The starting design is a 64-residue minibinder with a short strand followed by two helices, set against a DUF6668 family protein from Actinomycetes.

Target sequence: MVETSELATLWCLGTHGGSGETRIASQNDDWRGANHSWPVSVSGTVKVLLLARSHMSGLRAAQRAIIQWASGLVPNVEVIGLAIVADAPGRLPRALRDTAQVVGGGVPRIWHLPWIESWRLEESSNSADQPRELRKFLKEISSLIDPYVETLPKKGNDDD

Starting binder: MSYDNEFGFVSLDEIQEFAEELLEKYLKAIEKGEINPDEFFDEERKKIAEEIKEIAEEEYEKRQ

Computed backbone of the complex, before any changes:
Amino acid sequence: MVETSELATLWCLGTHGGSGETRIASQNDDWRGANHSWPVSVSGTVKVLLLARSHMSGLRAAQRAIIQWASGLVPNVEVIGLAIVADAPGRLPRALRDTAQVVGGGVPRIWHLPWIESWRLEESSNSADQPRELRKFLKEISSLIDPYVETLPKKGNDDD
Amino acid sequence: MSYDNEFGFVSLDEIQEFAEELLEKYLKAIEKGEINPDEFFDEERKKIAEEIKEIAEEEYEKRQ
């Protein structure tokens, strides 16, 4: 058995079952699903994206996760934001929009992802058919978590 | 060998149960719109956070 280091650049944490954790994590080879658990780093800091569906119980699950983090109980974790995945086509009812705004106040950023029929049908379309909002979201996430500022590993030193 | 992405997993449910009282206070403050993170940096919060870190360290060591 080969030892495997988890070299994820982003942990996708579904705050409840069916939140889209696996679907979002599959969009990039360097992303991982956290299986409803905080990946508390033993050393350093890890980046986490929170996920929830756009229904009331999903938003409340997101709020509980955000409170755990914002209250300072989850050390060495950097939450980059909350992605709310639409649970139905169409506009969110006012009650859900208002709740999402309150819940989102505890994170640096909120993304609202659209209803994606192909995800409900499982593998019914390729990436070329993705909604523009999803493509934009994925690009934004990648830019936030993959800066080149400290990614050049030196070969141990600078003497030749 | 340098540091890798070494981490322990602590479930949302474990934390919710372990810190139930503190989390309820924090949630109520948020619902009132009275959010001040610095006011929640007390000794109780710090102690619970350290215990959660220990749980994560133990989980990581079990997987090695």

All structures and binding outcomes here come from computer prediction, and none has been measured.

The binder's strand pairs with a target strand through backbone hydrogen bonds, Gly8 to target Val40 and Val10 to target Trp38, while its Phe7 and Phe9 rest on target Trp11 and Pro39. At the start of the binder's first helix, Leu12 sits among target Leu13, His36, Trp38 and their neighbours, and Gln16 hydrogen-bonds to target Gln68. Farther along, Leu23, Tyr26, Leu27 and Ile30 lie against the target helix carrying Ile67. Both binder helices gather nonpolar side chains around Leu73 in a target loop. Each step is compared with the parent sequence, the best design up to that point.

Step 1. When you put the phenylalanine 7 to isoleucine substitution into the binder, predicted affinity for the target rises. Phe7 lies against target Trp11, Pro39 and Ser41; Ile7 keeps the first two and trades Ser41 for Val46. Branched aliphatic side chains favor strands, and this one plausibly fits the nonpolar patch better than a flat ring. Ile7 enters the parent sequence.

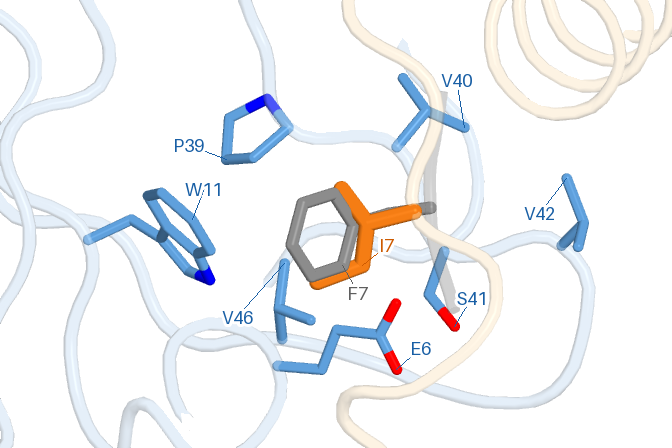
Phenylalanine 7 to isoleucine, with the old side chain gray, the new one orange, and target residues including Trp11, Pro39 and Val46 blue. Each close-up shows one of several predicted models, with close polar atoms joined by dashes; the description keeps to bonds found in a majority of the models.

Step 2. The glutamine 16 to arginine variant is predicted to bind less strongly. Gln16, in the first helix, hydrogen-bonds to target Gln68, whereas Arg16 only grazes it. A neutral amide can both donate and accept hydrogen bonds, and the longer, charged arginine seems a poor replacement in this pairing. Gln16 stays.

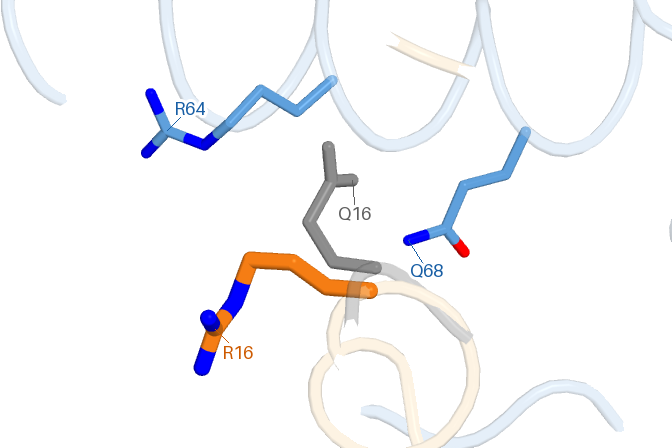
Glutamine 16 to arginine, beside target Arg64 and Gln68.

Step 3. As a result of changing leucine 12 to arginine, much of the predicted affinity is lost. Leu12 nestles against target Leu13, His36, Trp38 and Ala65, and its backbone bonds to His36 and Gln68. Arg12 holds no lasting contact, and the binder sits differently. A charge is probably too costly to bury in this largely nonpolar site. Leu12 stays.

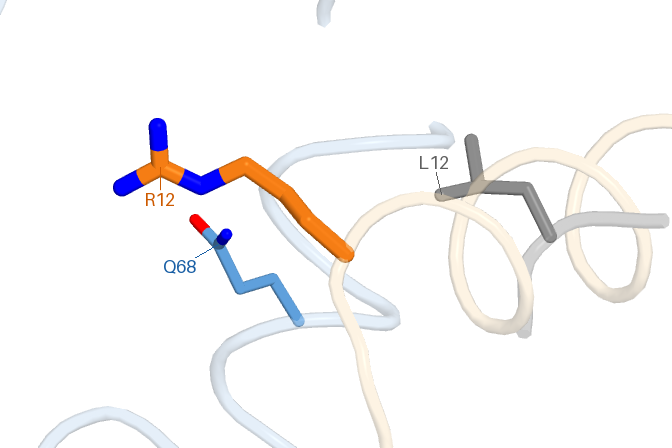
Leucine 12 to arginine, overlaid near target Gln68.

Step 4. Here's my read on glutamate 6 to aspartate with phenylalanine 9 to asparagine: a large loss in predicted affinity. Loop residue Glu6 gives up its backbone bond and packing with target Val42, position 9 leaves target Trp11, Ser37 and Pro39, and the binder takes another orientation. Replacing an aromatic ring with a small amide could explain this, but the two effects cannot be separated. Neither is kept.

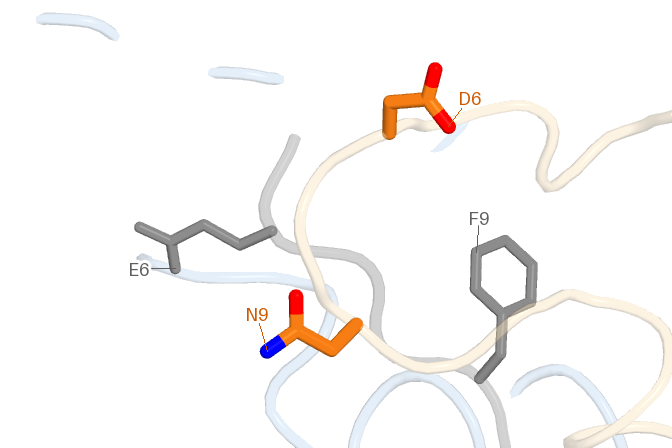
Glutamate 6 to aspartate and phenylalanine 9 to asparagine, with no target residue near enough to draw.

Step 5. If asparagine 5 to leucine and alanine 19 to leucine are introduced, binding is predicted to improve. In the binder's opening loop, Asn5 skims target Glu6 and Ser41, while Leu5 settles on target Gly44. In the first helix, Ala19 hardly reaches target Leu73, and Leu19 packs against it. Binder Arg45 loses its contact with target Ser71. Added nonpolar contact is a likely benefit, though this step cannot apportion it. Both leucines join Ile7 in the parent sequence.

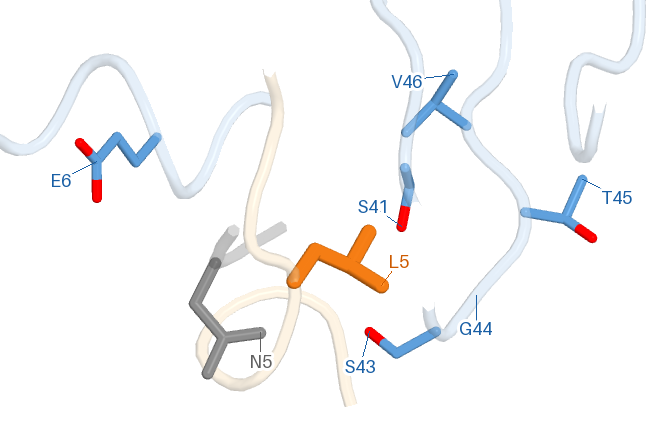
Asparagine 5 to leucine, near target Glu6, Ser41 and Gly44.

Step 6. Note on glycine 8 to valine with glutamine 16 to tyrosine: predicted binding goes down sharply. The parent sequence bonds to target Val40 through the Gly8 backbone and to target Gln68 through Gln16, but the variant cannot be placed with confidence. Valine may crowd the strand pairing, or tyrosine may spoil the amide interaction; either remains a guess. Both are dropped.

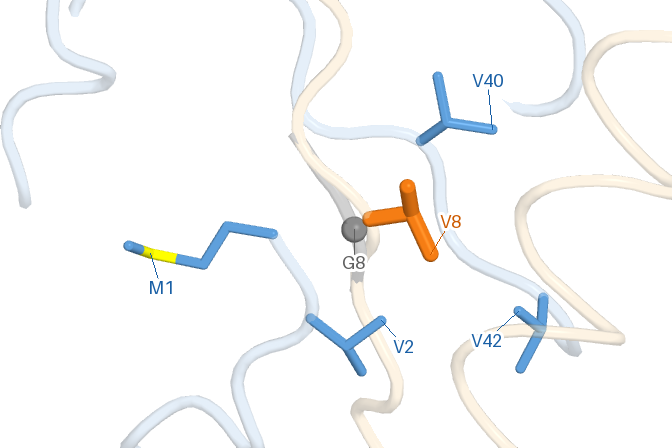
Glycine 8 to valine, with target Met1, Val2, Val40 and Val42.

Step 7. When you put serine 2 to asparagine into the binder, predicted affinity falls steeply. Ser2, near the binder's N-terminus, only brushes target Glu6 and Leu7, and Asn2 makes no consistent contact. So small a difference does not explain so large a drop. Ser2 stays.

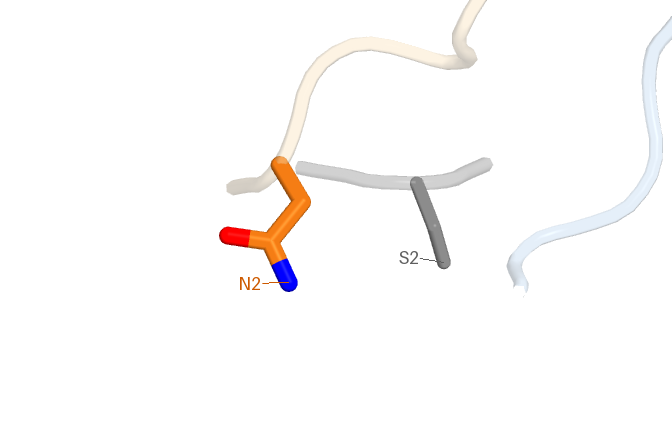
Serine 2 to asparagine, with no target residue in drawing range.

Step 8. The leucine 19 to asparagine variant is expected to bind less strongly. Asn19 still lies against target Leu73, and binder Arg45 regains its contact with target Ser71. Asparagine is close to leucine in size, so the likely problem is chemistry: an amide makes a poor partner for an aliphatic side chain and is also less suited to a helix. Leu19 stays.

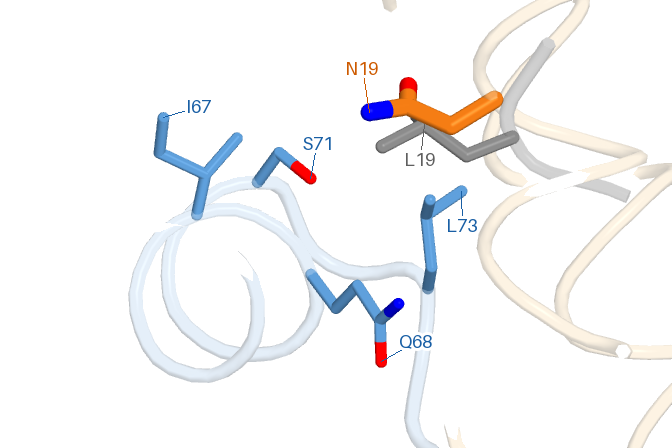
Leucine 19 to asparagine, among target Ile67, Gln68, Ser71 and Leu73.

Step 9. As a result of isoleucine 7 to methionine and phenylalanine 9 to tryptophan, a great deal of predicted affinity is lost. In the parent sequence these strand residues share target Trp11 and Pro39, with Ile7 also reaching Val46 and Phe9 reaching Ala34 and Ser37. The variant has no reliable placement. Both replacements are hydrophobic, which suggests that shape matters too, though neither can be blamed alone. Both are dropped.

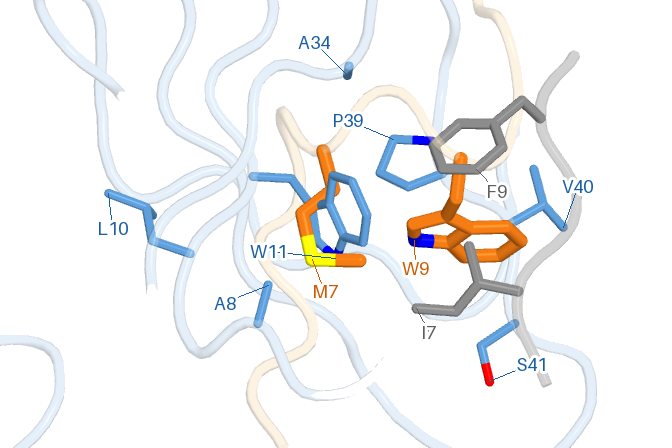
Isoleucine 7 to methionine and phenylalanine 9 to tryptophan, laid onto the parent pose by target Trp11, Ala34 and Pro39.

Step 10. Here's my read on glutamate 43 to arginine: no real difference in predicted affinity. This position in the second helix has no persistent target contact with either side chain, so the reversed charge presumably faces solvent. Glu43 stays.

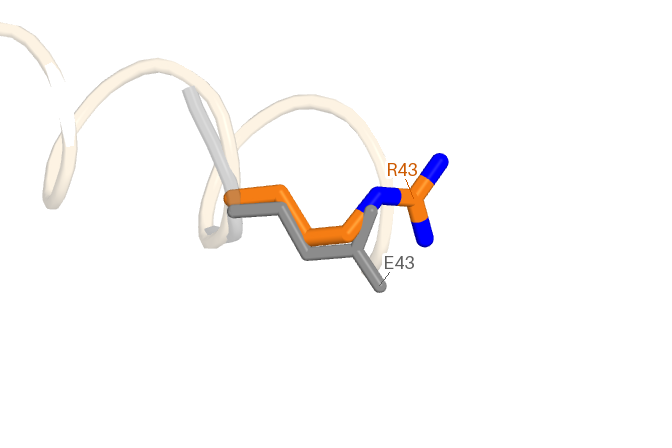
Glutamate 43 to arginine, with no target residue close enough to show.

Step 11. If aspartate 4 to glycine is introduced, binding is expected to stay about the same. Asp4, in the opening loop, makes no regular target contact, and Gly4 just skims target Glu6 and Leu7. The acidic side chain appears to contribute little. The parent sequence is unchanged.

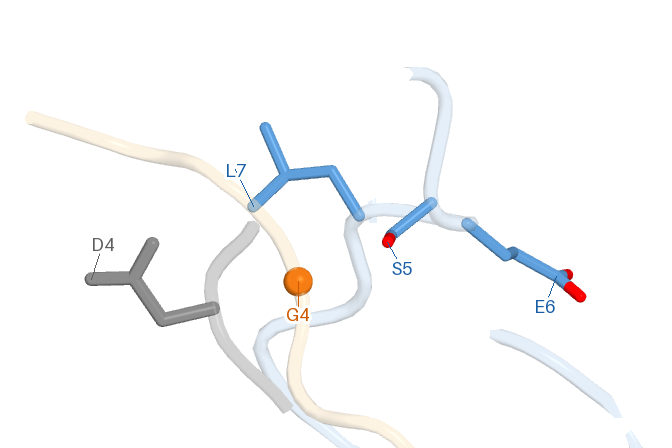
Aspartate 4 to glycine, overlaid near target Ser5, Glu6 and Leu7.

Step 12. Note on glutamate 6 to proline with isoleucine 30 to leucine: predicted binding stays put. By now Glu6 only brushes the target stretch from Val40 to Ser43, and Pro6 does likewise. Position 30, in the first helix, has no sustained target contact as either isoleucine or leucine. The pair is not carried forward.

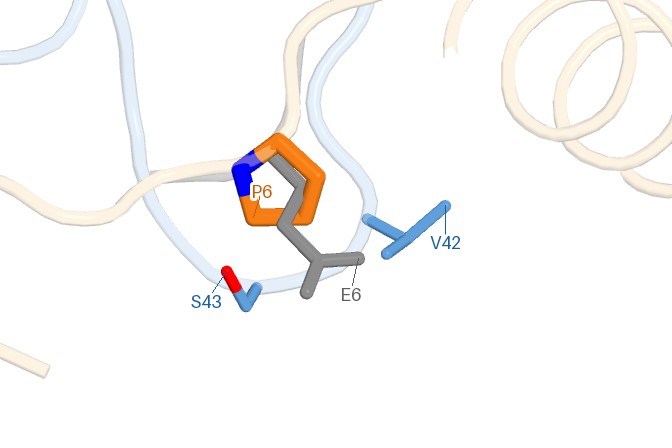
Glutamate 6 to proline, beside target Val42 and Ser43.

Step 13. When you put phenylalanine 18 to tyrosine and glutamate 57 to lysine into the binder, predicted affinity holds. Either ring at position 18 in the first helix merely grazes target Leu73. In the second helix, Lys57 rests on target Val42 as Glu57 does, perhaps because that contact uses the side chain's carbon stem rather than its charged tip. Neither is adopted.

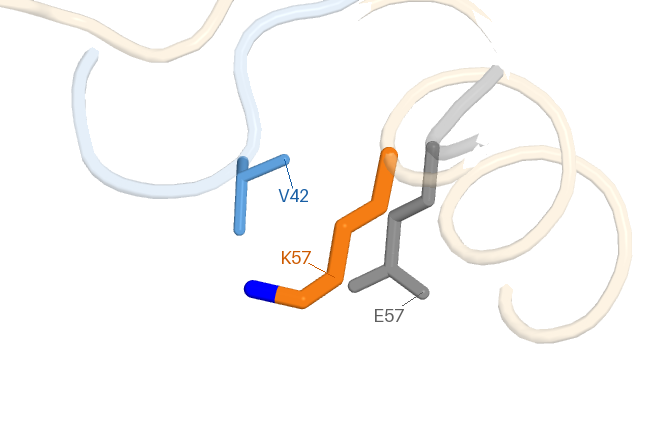
Glutamate 57 to lysine, next to target Val42.

Step 14. The glutamate 6 to proline variant, with no accompanying substitution, is predicted to bind far less strongly. The binder shifts, and position 6 moves from the edge of target Val40 through Ser43 to faint contacts with target His36, Ser37, Trp38 and Gln68. Proline restricts the backbone, but it was tolerated alongside Leu30 in step 12, and the contacts do not explain the difference. Glu6 stays.

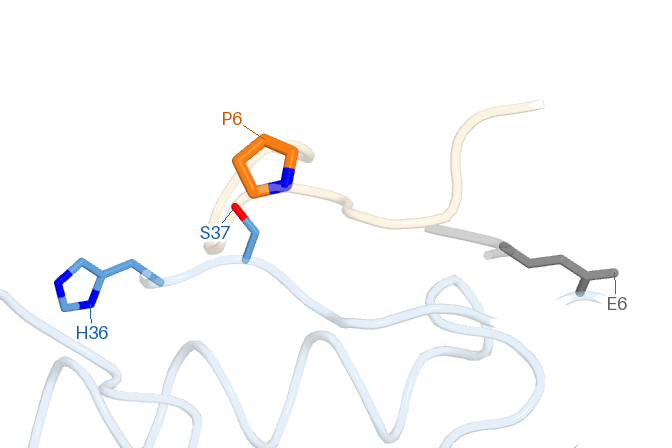
Glutamate 6 to proline, overlaid near target His36 and Ser37.

Step 15. As a result of glutamate 6 to glutamine and phenylalanine 9 to tyrosine, predicted affinity is lost by a wide margin. The binder moves: Gln6 ends up grazing target Leu73, and Tyr9 holds none of the contacts Phe9 makes around target Trp11 and Pro39. Binder Leu19 picks up target Ile67, while Arg45 leaves target Gly72. The added hydroxyl may not fit, but Phe9 has never been changed alone, so that is uncertain. Both are dropped.

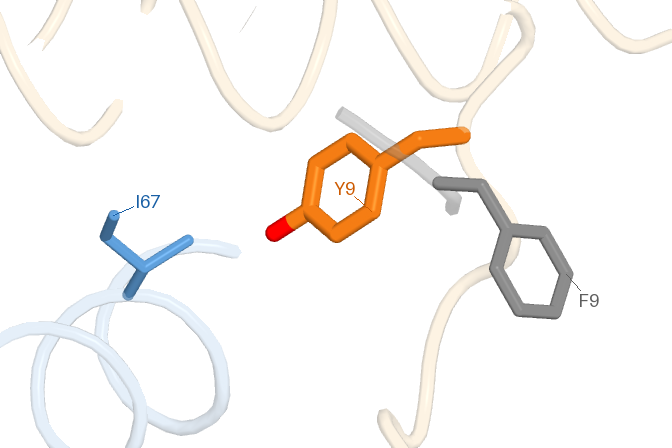
Phenylalanine 9 to tyrosine, overlaid near target Ile67.

Step 16. Here's my read on leucine 5 to asparagine with valine 10 to isoleucine: no real change in computed affinity. Position 5 exchanges target Gly44 for target Leu7. Ile10 keeps the strand's backbone bond to target Trp38 but loses the packing of Val10 against target Val40. Restoring Asn5 without an evident cost hints that Leu19 mattered more in step 5, although Ile10 could be compensating. The parent sequence is retained.

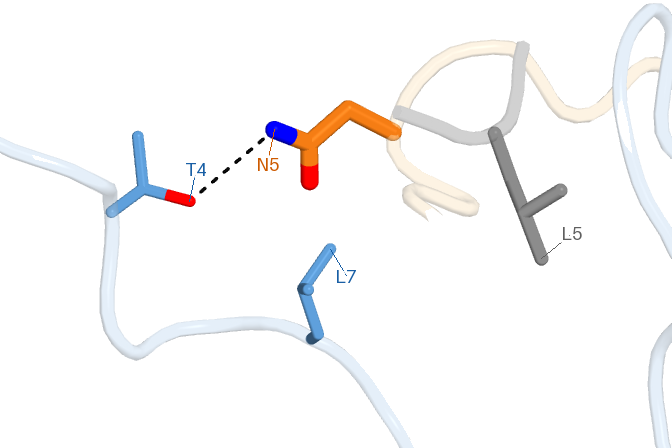
Leucine 5 to asparagine, overlaid beside target Thr4 and Leu7.

Step 17. If tyrosine 3 to tryptophan and isoleucine 52 to tyrosine are introduced, binding is predicted to weaken greatly. In the opening loop, Trp3 loses the faint contact Tyr3 has with target Leu7. In the second helix, Ile52 rests on target Leu73; Tyr52 keeps that contact, hydrogen-bonds to the Leu73 backbone and reaches target Val74 and Pro75. Binder Ile15 also gains Leu73. These added contacts do not account for the decline, and either substitution could be responsible. Neither is kept.

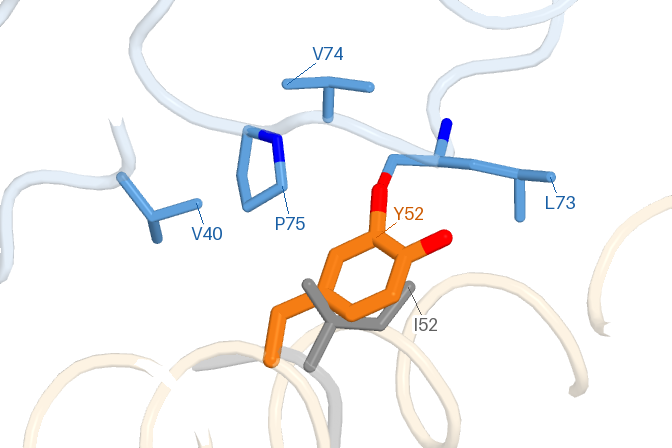
Isoleucine 52 to tyrosine, with target Val40, Leu73, Val74 and Pro75.

Step 18. Note on isoleucine 7 to valine: predicted binding stays about level. Val7 keeps target Trp11 and Pro39, gives up Val46, and meets Val40 and Ser41. A branched aliphatic side chain therefore seems to matter more than reaching Val46 itself. Ile7 stays.

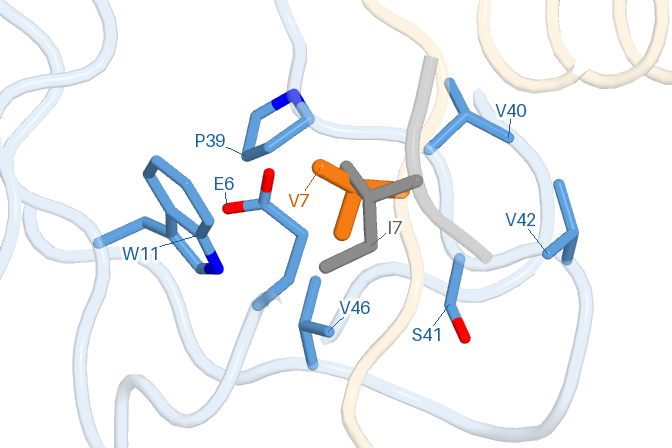
Isoleucine 7 to valine, near target Trp11, Pro39, Val40, Ser41 and Val46.

The best design overall is the parent sequence from step 5, carrying asparagine 5 to leucine, phenylalanine 7 to isoleucine and alanine 19 to leucine. It is predicted to bind far better than the starting design, with a confidently modelled interface.

Final binder: MSYDLEIGFVSLDEIQEFLEELLEKYLKAIEKGEINPDEFFDEERKKIAEEIKEIAEEEYEKRQ

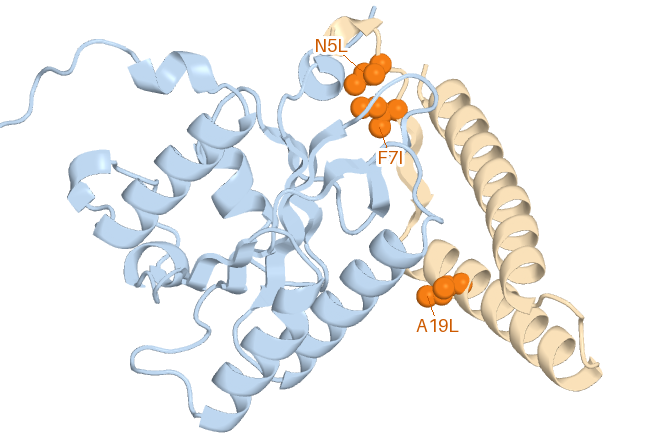
The final complex, with the target pale blue, the binder pale orange and the side chains that differ from the start as orange spheres.

Against this target, the predictions favor a short binder strand paired with target Trp38 and Val40 through the backbones of Val10 and Gly8. On that strand they favor isoleucine or valine at position 7 and phenylalanine at 9, covering target Trp11 and Pro39. In the first helix, the preferred residues are leucine at 12, against target Leu13 and Trp38, and glutamine at 16, bonded to target Gln68. Target Leu73 is best served by aliphatic neighbours, with Leu19 joining the binder's Leu22, Ile48 and Ile52. Smaller roles may fall to binder Ala56 and Lys53, which meet target Val40 and Val42, and to a salt bridge from binder Arg63 to target Glu6, none of them tested.

The predictions argue against arginine at 12 or 16 and a polar amide at 19. They also counsel caution with replacing Gly8 or Phe9 and enlarging Ile52, although those substitutions were tried only in pairs. Positions 4, 18, 43 and 57 look more tolerant. Light contact is no guarantee of freedom, however: single substitutions at 2 and 6 in the opening loop each bring a large predicted loss.